# Designing a minibinder for restriction endonuclease subunit R

The target is restriction endonuclease subunit R from Bacteroidia, possibly a single domain of it.

Target sequence: MHILNLPEFSFRMRNEKGQTMIFDEFRKKWIVNTPEEWVRQNMVKYLNLHKGYPSTLMSLEKRVLVNGLSQRYDLLVRDRSGKPLMIAEFKAPGVGIDQSVVDQAIRYNNMLHAPYILISNGLNHFAFHLEMTAGSYSFLNDIPVFENLK

Starting minibinder: SSELEAVLAIAESGNYNDRDFPPILDFMLQQLQDRAGELTEEELARAKDNIGRLAFQYYVKLREEEERQ

Co-folded model of the target and the binder:
């Protein structure tokens, strides 16, 4: 398993016929632990345990329509009124975050209008806030705590 | 580095076109991922600011494309 730029978390793991499986505590099911899944599981635990994101406000791997085609985002965070607050895209640690990854996240967010975007490959974490009055996405110094999201 | 400074200066001047947008953004993203420990605090701050500004320009472009549909 890759060493990530995150605190270490404990996971329920097992091998099934040569496949490494990880227990997803949010969706309550066993999932094949691919490099990208490893990032997703660690990031969601980090958001929950270290940044105060409530598990009930995080939705994993939901589908949206983009120009009539079904697309799946990795994470949607809603506020307590149900409004989209943050979208996140996760990549395997070996995948560099480039302009195409940023564009994809922005394109998904254009349908949801979340004020925050998080992009991570588990080694680099890029968080942005859409500043409507400034007319920019602000690149944040750290992943924001849930209580500071607006 | 002199290469990062040149790219930052271009991004900050706004003296680039739509064809230059992806390479400029890619370069700065690559610097943050590969060389973060080598960058000064000033270089980090400028790169992050320019990345945010360029990402927003893409957002505006995407909104304009939707209006034409």

All structures here are computed models, so read every effect on binding as a prediction rather than a measurement.

## Trial 1: L29F/Q69E

What does L29F/Q69E, in the binder's second helix and at its C-terminus, do to the starting design?

Result: The pair is expected to reduce affinity, so the starting design remains the current lead. Binder L29 rests against the target's D98 and F126, and phenylalanine also reaches I97, V102 and F128. Position 69 makes no lasting contact in either form, while binder E66 gains a salt bridge to target R107. These added contacts do not explain the loss, and neither replacement can be singled out.

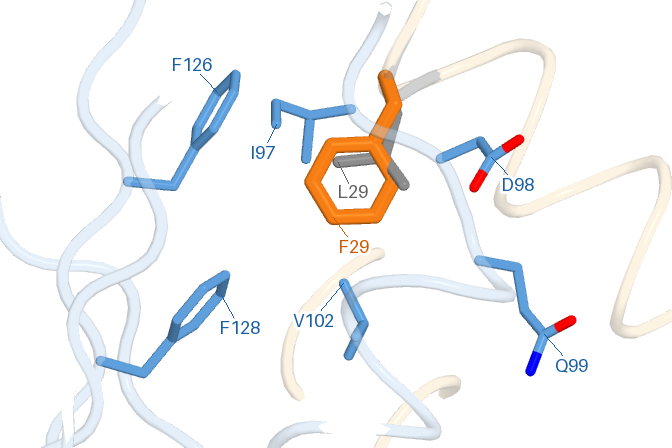
L29F near target I97, D98, V102, F126 and F128, with the old side chain gray, the new one orange and target residues blue. In every panel, a dashed line is a polar contact in that particular model; only those that persist from model to model count as bonds in the text.

## Trial 2: Y59M

How does Y59M, in the binder's third helix, affect binding?

Result: The predicted effect is strongly negative, and Y59 stays. The tyrosine lies against the target's I106 and Y137, whereas the methionine variant yields no reliable bound model. A flexible chain may be a poor substitute for a broad, rigid ring here.

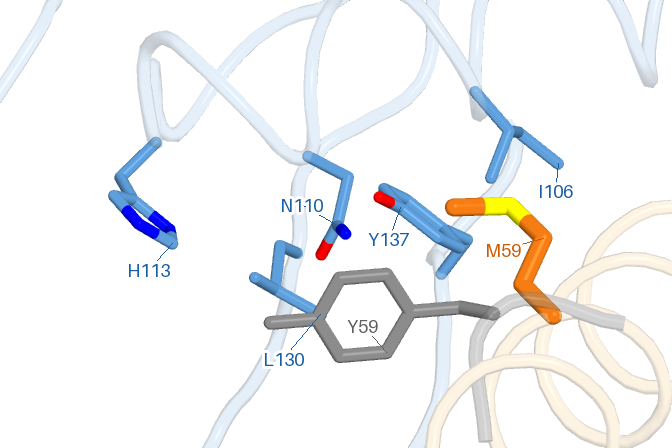
Y59M overlaid on the earlier pose, near target I106, N110, L130 and Y137.

## Trial 3: K48E/Y59H

What happens with K48E/Y59H, both in the third helix?

Result: Affinity is expected to fall sharply, and the pair is dropped. In the current lead, K48 touches target F139 and Y59 touches target I106 and Y137; the variant cannot be placed with confidence. The charge reversal, the smaller and more polar ring, or both could be responsible.

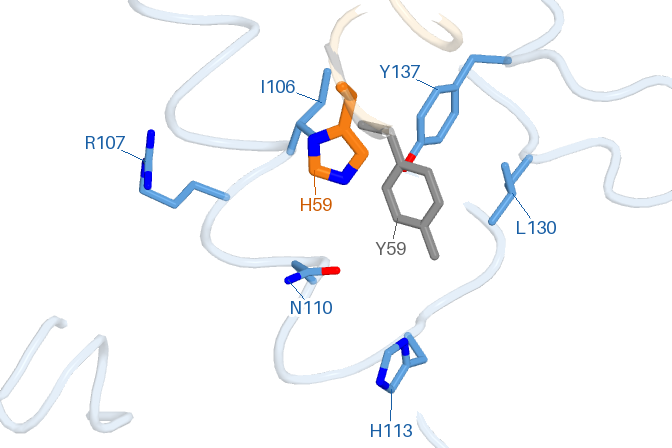
Y59H superimposed on the earlier pose, beside target I106, L130 and Y137.

## Trial 4: L62R/E66D

How does L62R/E66D, near the end of the third helix, fare?

Result: It is expected to reduce affinity greatly and is not kept. Binder L62 sits against the target's I106, R107 and N110, while E66 only grazes N110. The variant has no dependable pose, and this trial cannot separate the new positive charge from the shortened acidic side chain.

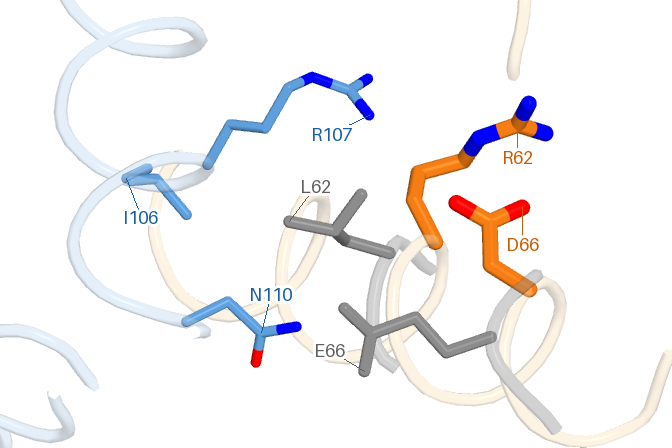
L62R/E66D laid over the earlier pose, with target I106, R107 and N110.

## Trial 5: Y59K

What is the effect of Y59K?

Result: The predicted effect is strongly negative, leaving the current lead unchanged. Like methionine, lysine gives no trustworthy complex. Both lack the ring that meets target I106 and Y137, suggesting that tyrosine's shape matters. Lysine also brings a charge to this largely nonpolar patch.

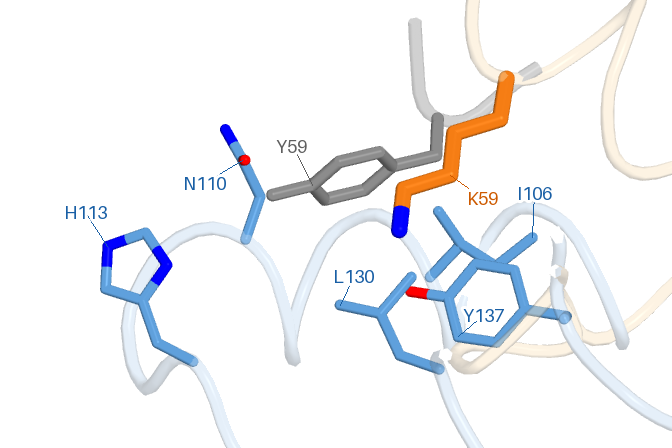
Y59K overlaid on the earlier pose, near target I106, H113, L130 and Y137.

## Trial 6: D26S

What does D26S do in the second helix?

Result: It is expected to reduce affinity substantially, so D26 stays. The aspartate rests on target Q99 and hydrogen-bonds to its backbone, although it lies near the like-charged target D98. Serine would remove that repulsion, yet the variant's placement is uncertain. In this design, the aspartate's hold on Q99 may outweigh the cost of its charge.

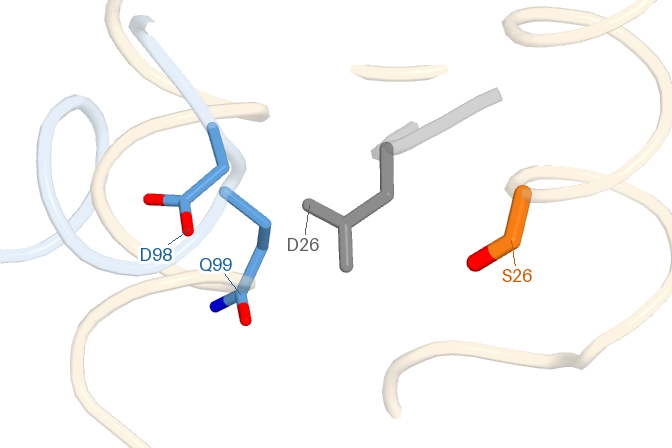
D26S superimposed on the earlier pose, beside target D98 and Q99.

## Trial 7: Q33H

How does the binder respond to Q33H, further along the second helix?

Result: A large drop in affinity is predicted, and Q33 is retained. Glutamine hydrogen-bonds to the backbone of target I97 and nestles against I97, N124 and F126. No convincing complex emerges with histidine, whose stiffer ring may be unable to reproduce that geometry.

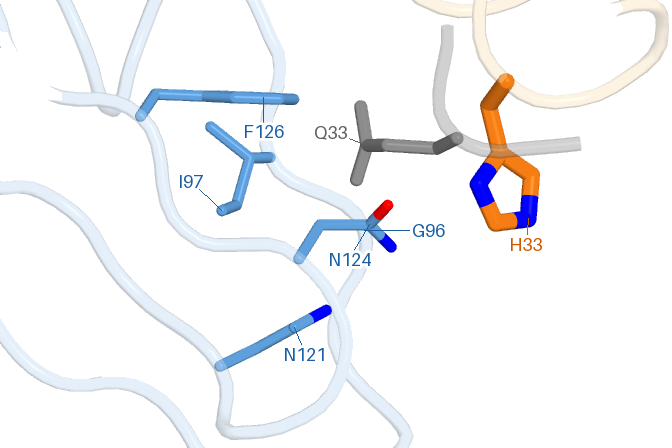
Q33H laid over the earlier pose, with target I97, N124 and F126.

## Trial 8: P22G

What follows from P22G, early in the second helix?

Result: This replacement is expected to enhance affinity, and the variant becomes the current lead. Proline leans on target Q99, which glycine hardly reaches, so the contacts do not account for the gain. Removing proline's backbone constraint might let the helix settle more favorably.

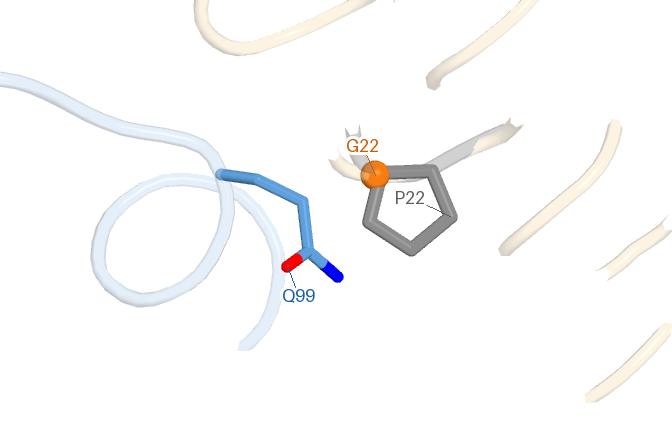
P22G beside target Q99.

## Trial 9: A55V

What does A55V, midway along the third helix, do?

Result: The predicted effect is strongly positive, and V55 joins G22 in the current lead. Alanine contacts target Y137, whereas valine meets target V102, I106 and F128, probably filling a hydrophobic hollow that alanine leaves open.

Neighboring contacts shift too. Binder R53, Y59 and V60 now reach target Y137, L130 and M132, respectively. Binder G52 loses its backbone hydrogen bond to Y137, and binder F56 leaves target S136. The new packing appears to outweigh these losses.

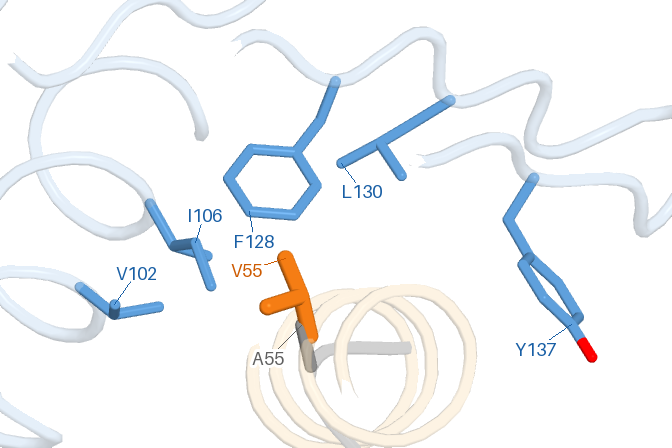
A55V among target V102, I106, F128, L130 and Y137.

## Trial 10: S1M

How does S1M, at the binder's N-terminus, affect binding?

Result: The predicted effect is neutral, and S1 stays. Neither side chain makes a persistent contact with the target, which fits the lack of change.

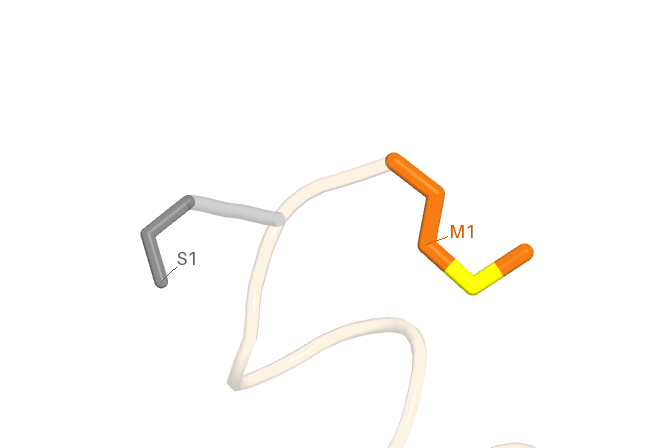
S1M with the old binder overlaid on the new pose and no target residue close enough to draw.

## Trial 11: V55M

What happens with V55M?

Result: Affinity is expected to stay about the same, so V55 remains. Methionine keeps the contacts with target V102, I106 and F128 and adds Y137. Binder L25 reaches target V102, and the G52 backbone bond and the F56 contact with S136 return. However, binder L32 leaves target F126, and binder R53 and F56 leave Y137. These changes may cancel, with either hydrophobic side chain filling the hollow adequately.

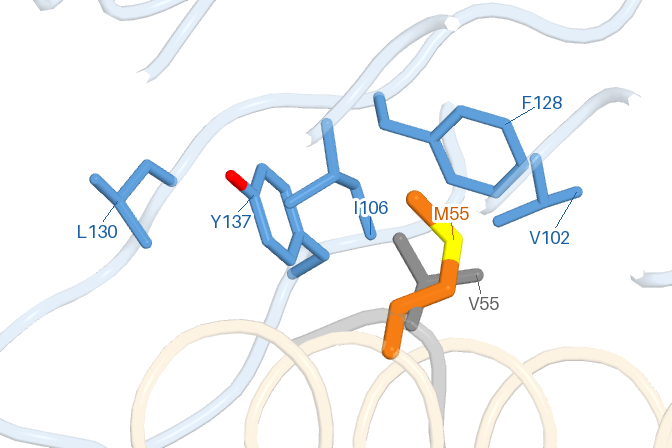
V55M with target V102, I106, F128 and Y137.

## Trial 12: K48Q

How does K48Q fare in the third helix?

Result: The predicted effect is negative, and K48 is kept. Both side chains lie against target F139, so the contacts alone offer no explanation. Lysine's longer hydrocarbon stretch or its positive charge may suit the aromatic ring better.

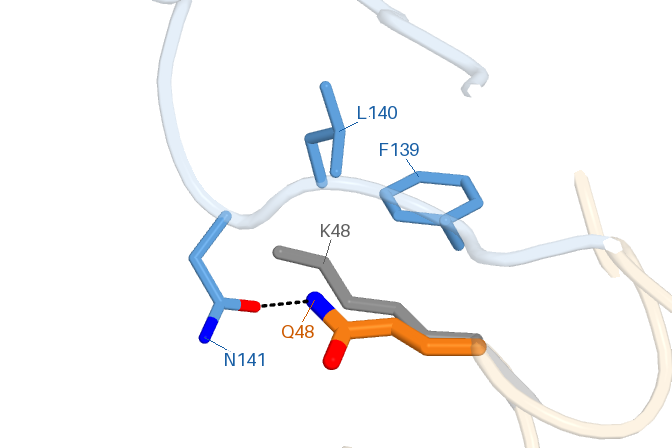
K48Q near target F139, L140 and N141.

## Trial 13: L62R

What does L62R do on its own?

Result: Little change in affinity is predicted, and the current lead keeps L62. Arginine retains leucine's contacts with target I106 and R107 but not N110. It forms a salt bridge to target D103, perhaps offset by repulsion from R107. This does not prove that E66D caused the loss in trial 4, because the binder has since changed.

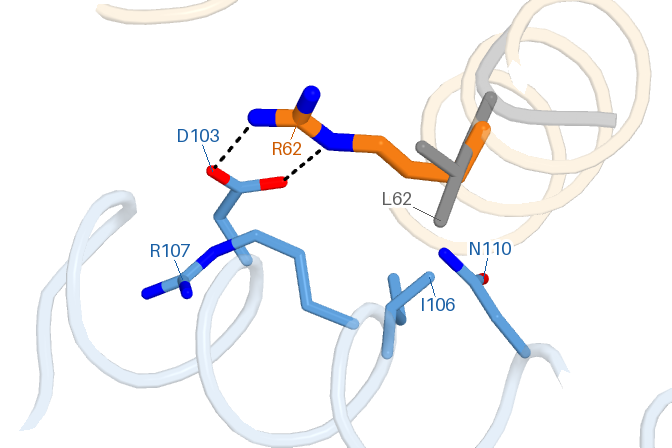
L62R beside target D103, I106, R107 and N110.

## Trial 14: R53Y

What is the effect of R53Y in the third helix?

Result: It is expected to reduce affinity and is set aside. Arginine lies against target Y137, but tyrosine only brushes it. Binder F56 also loses target L130, and binder R63 loses target M132. Arginine's long, flexible chain may reach Y137 in a way the ring cannot.

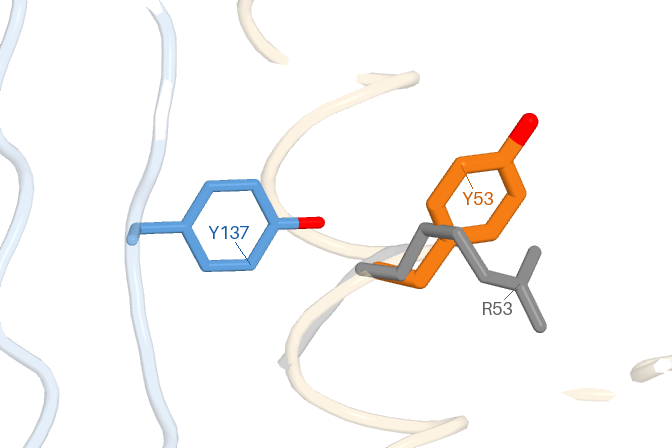
R53Y beside target Y137.

## Trial 15: K48D

How does K48D affect binding?

Result: The predicted effect is strongly negative, so K48 stays. Lysine contacts target F139, while aspartate leaves the binder without a credible pose. The order of lysine, then glutamine, then aspartate suggests that this site favors length, positive charge or both. The loss with K48E/Y59H is consistent with this, though it cannot confirm it.

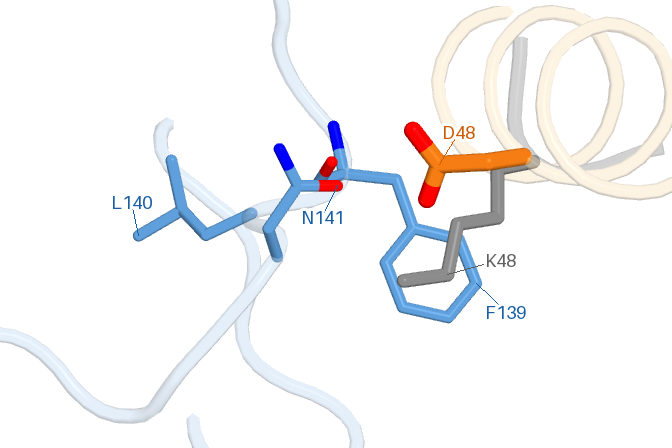
K48D overlaid on the earlier pose, near target F139, L140 and N141.

## Trial 16: D26S/G52A

What does D26S/G52A, spanning the second and third helices, do?

Result: The pair is expected to enhance affinity, and both replacements enter the current lead. Serine keeps the hydrogen bond to the backbone of target Q99, giving up aspartate's packing there and its repulsion from target D98. Binder G52 only skims target F128, Y137 and F139, whereas alanine sits against Y137, S138 and F139 and may also steady the helix.

Neither replacement can take the credit alone. D26S by itself was strongly unfavorable in the starting design, so its effect may depend on the other changes, or G52A may mask its cost.

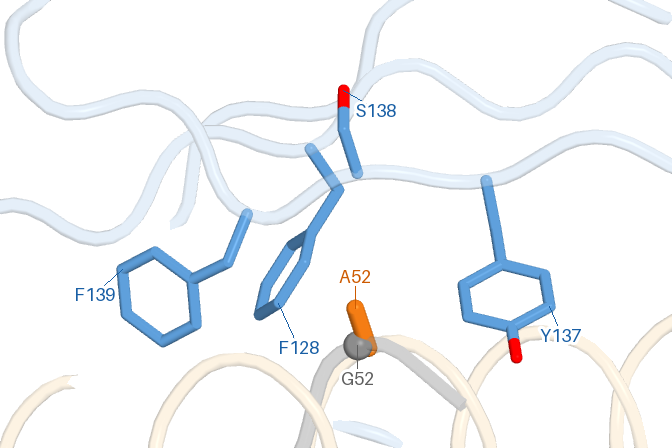
G52A with target F128, Y137, S138 and F139.

## The final design

The best design carries P22G/D26S/G52A/A55V. Its modeled interface is confident, and it is expected to bind far more strongly than the starting design.

Final sequence: SSELEAVLAIAESGNYNDRDFGPILSFMLQQLQDRAGELTEEELARAKDNIARLVFQYYVKLREEEERQ

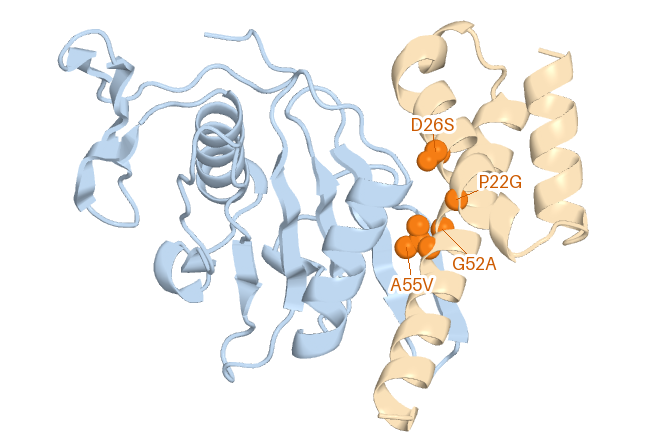
The final complex, with the target pale blue, the binder pale orange and side chains that differ from the start as orange spheres.

## What this target wants from a binder

The predictions favor hydrophobic packing from the binder's third helix. Position 55 does best with valine or methionine against target V102, I106 and F128. Position 59 favors tyrosine, which finally contacts target I106, N110, L130 and M132. Long, positively charged side chains suit position 48 beside target F139 and position 53 beside target Y137. Binder I51, F56 and Y58 also line this interface but remain untested.

On the second helix, the predictions favor glycine over proline at 22 and glutamine at 33, bonded to the backbone of target I97. Position 26 bonds to the backbone of target Q99 in both the starting and final designs, but serine there is supported only alongside A52, in a binder already carrying G22 and V55. L29 and L32 cover target F126.

The models argue against methionine or lysine at 59, histidine at 33, tyrosine at 53, and glutamine or especially aspartate at 48. Added contacts or a new salt bridge do not by themselves ensure higher predicted affinity.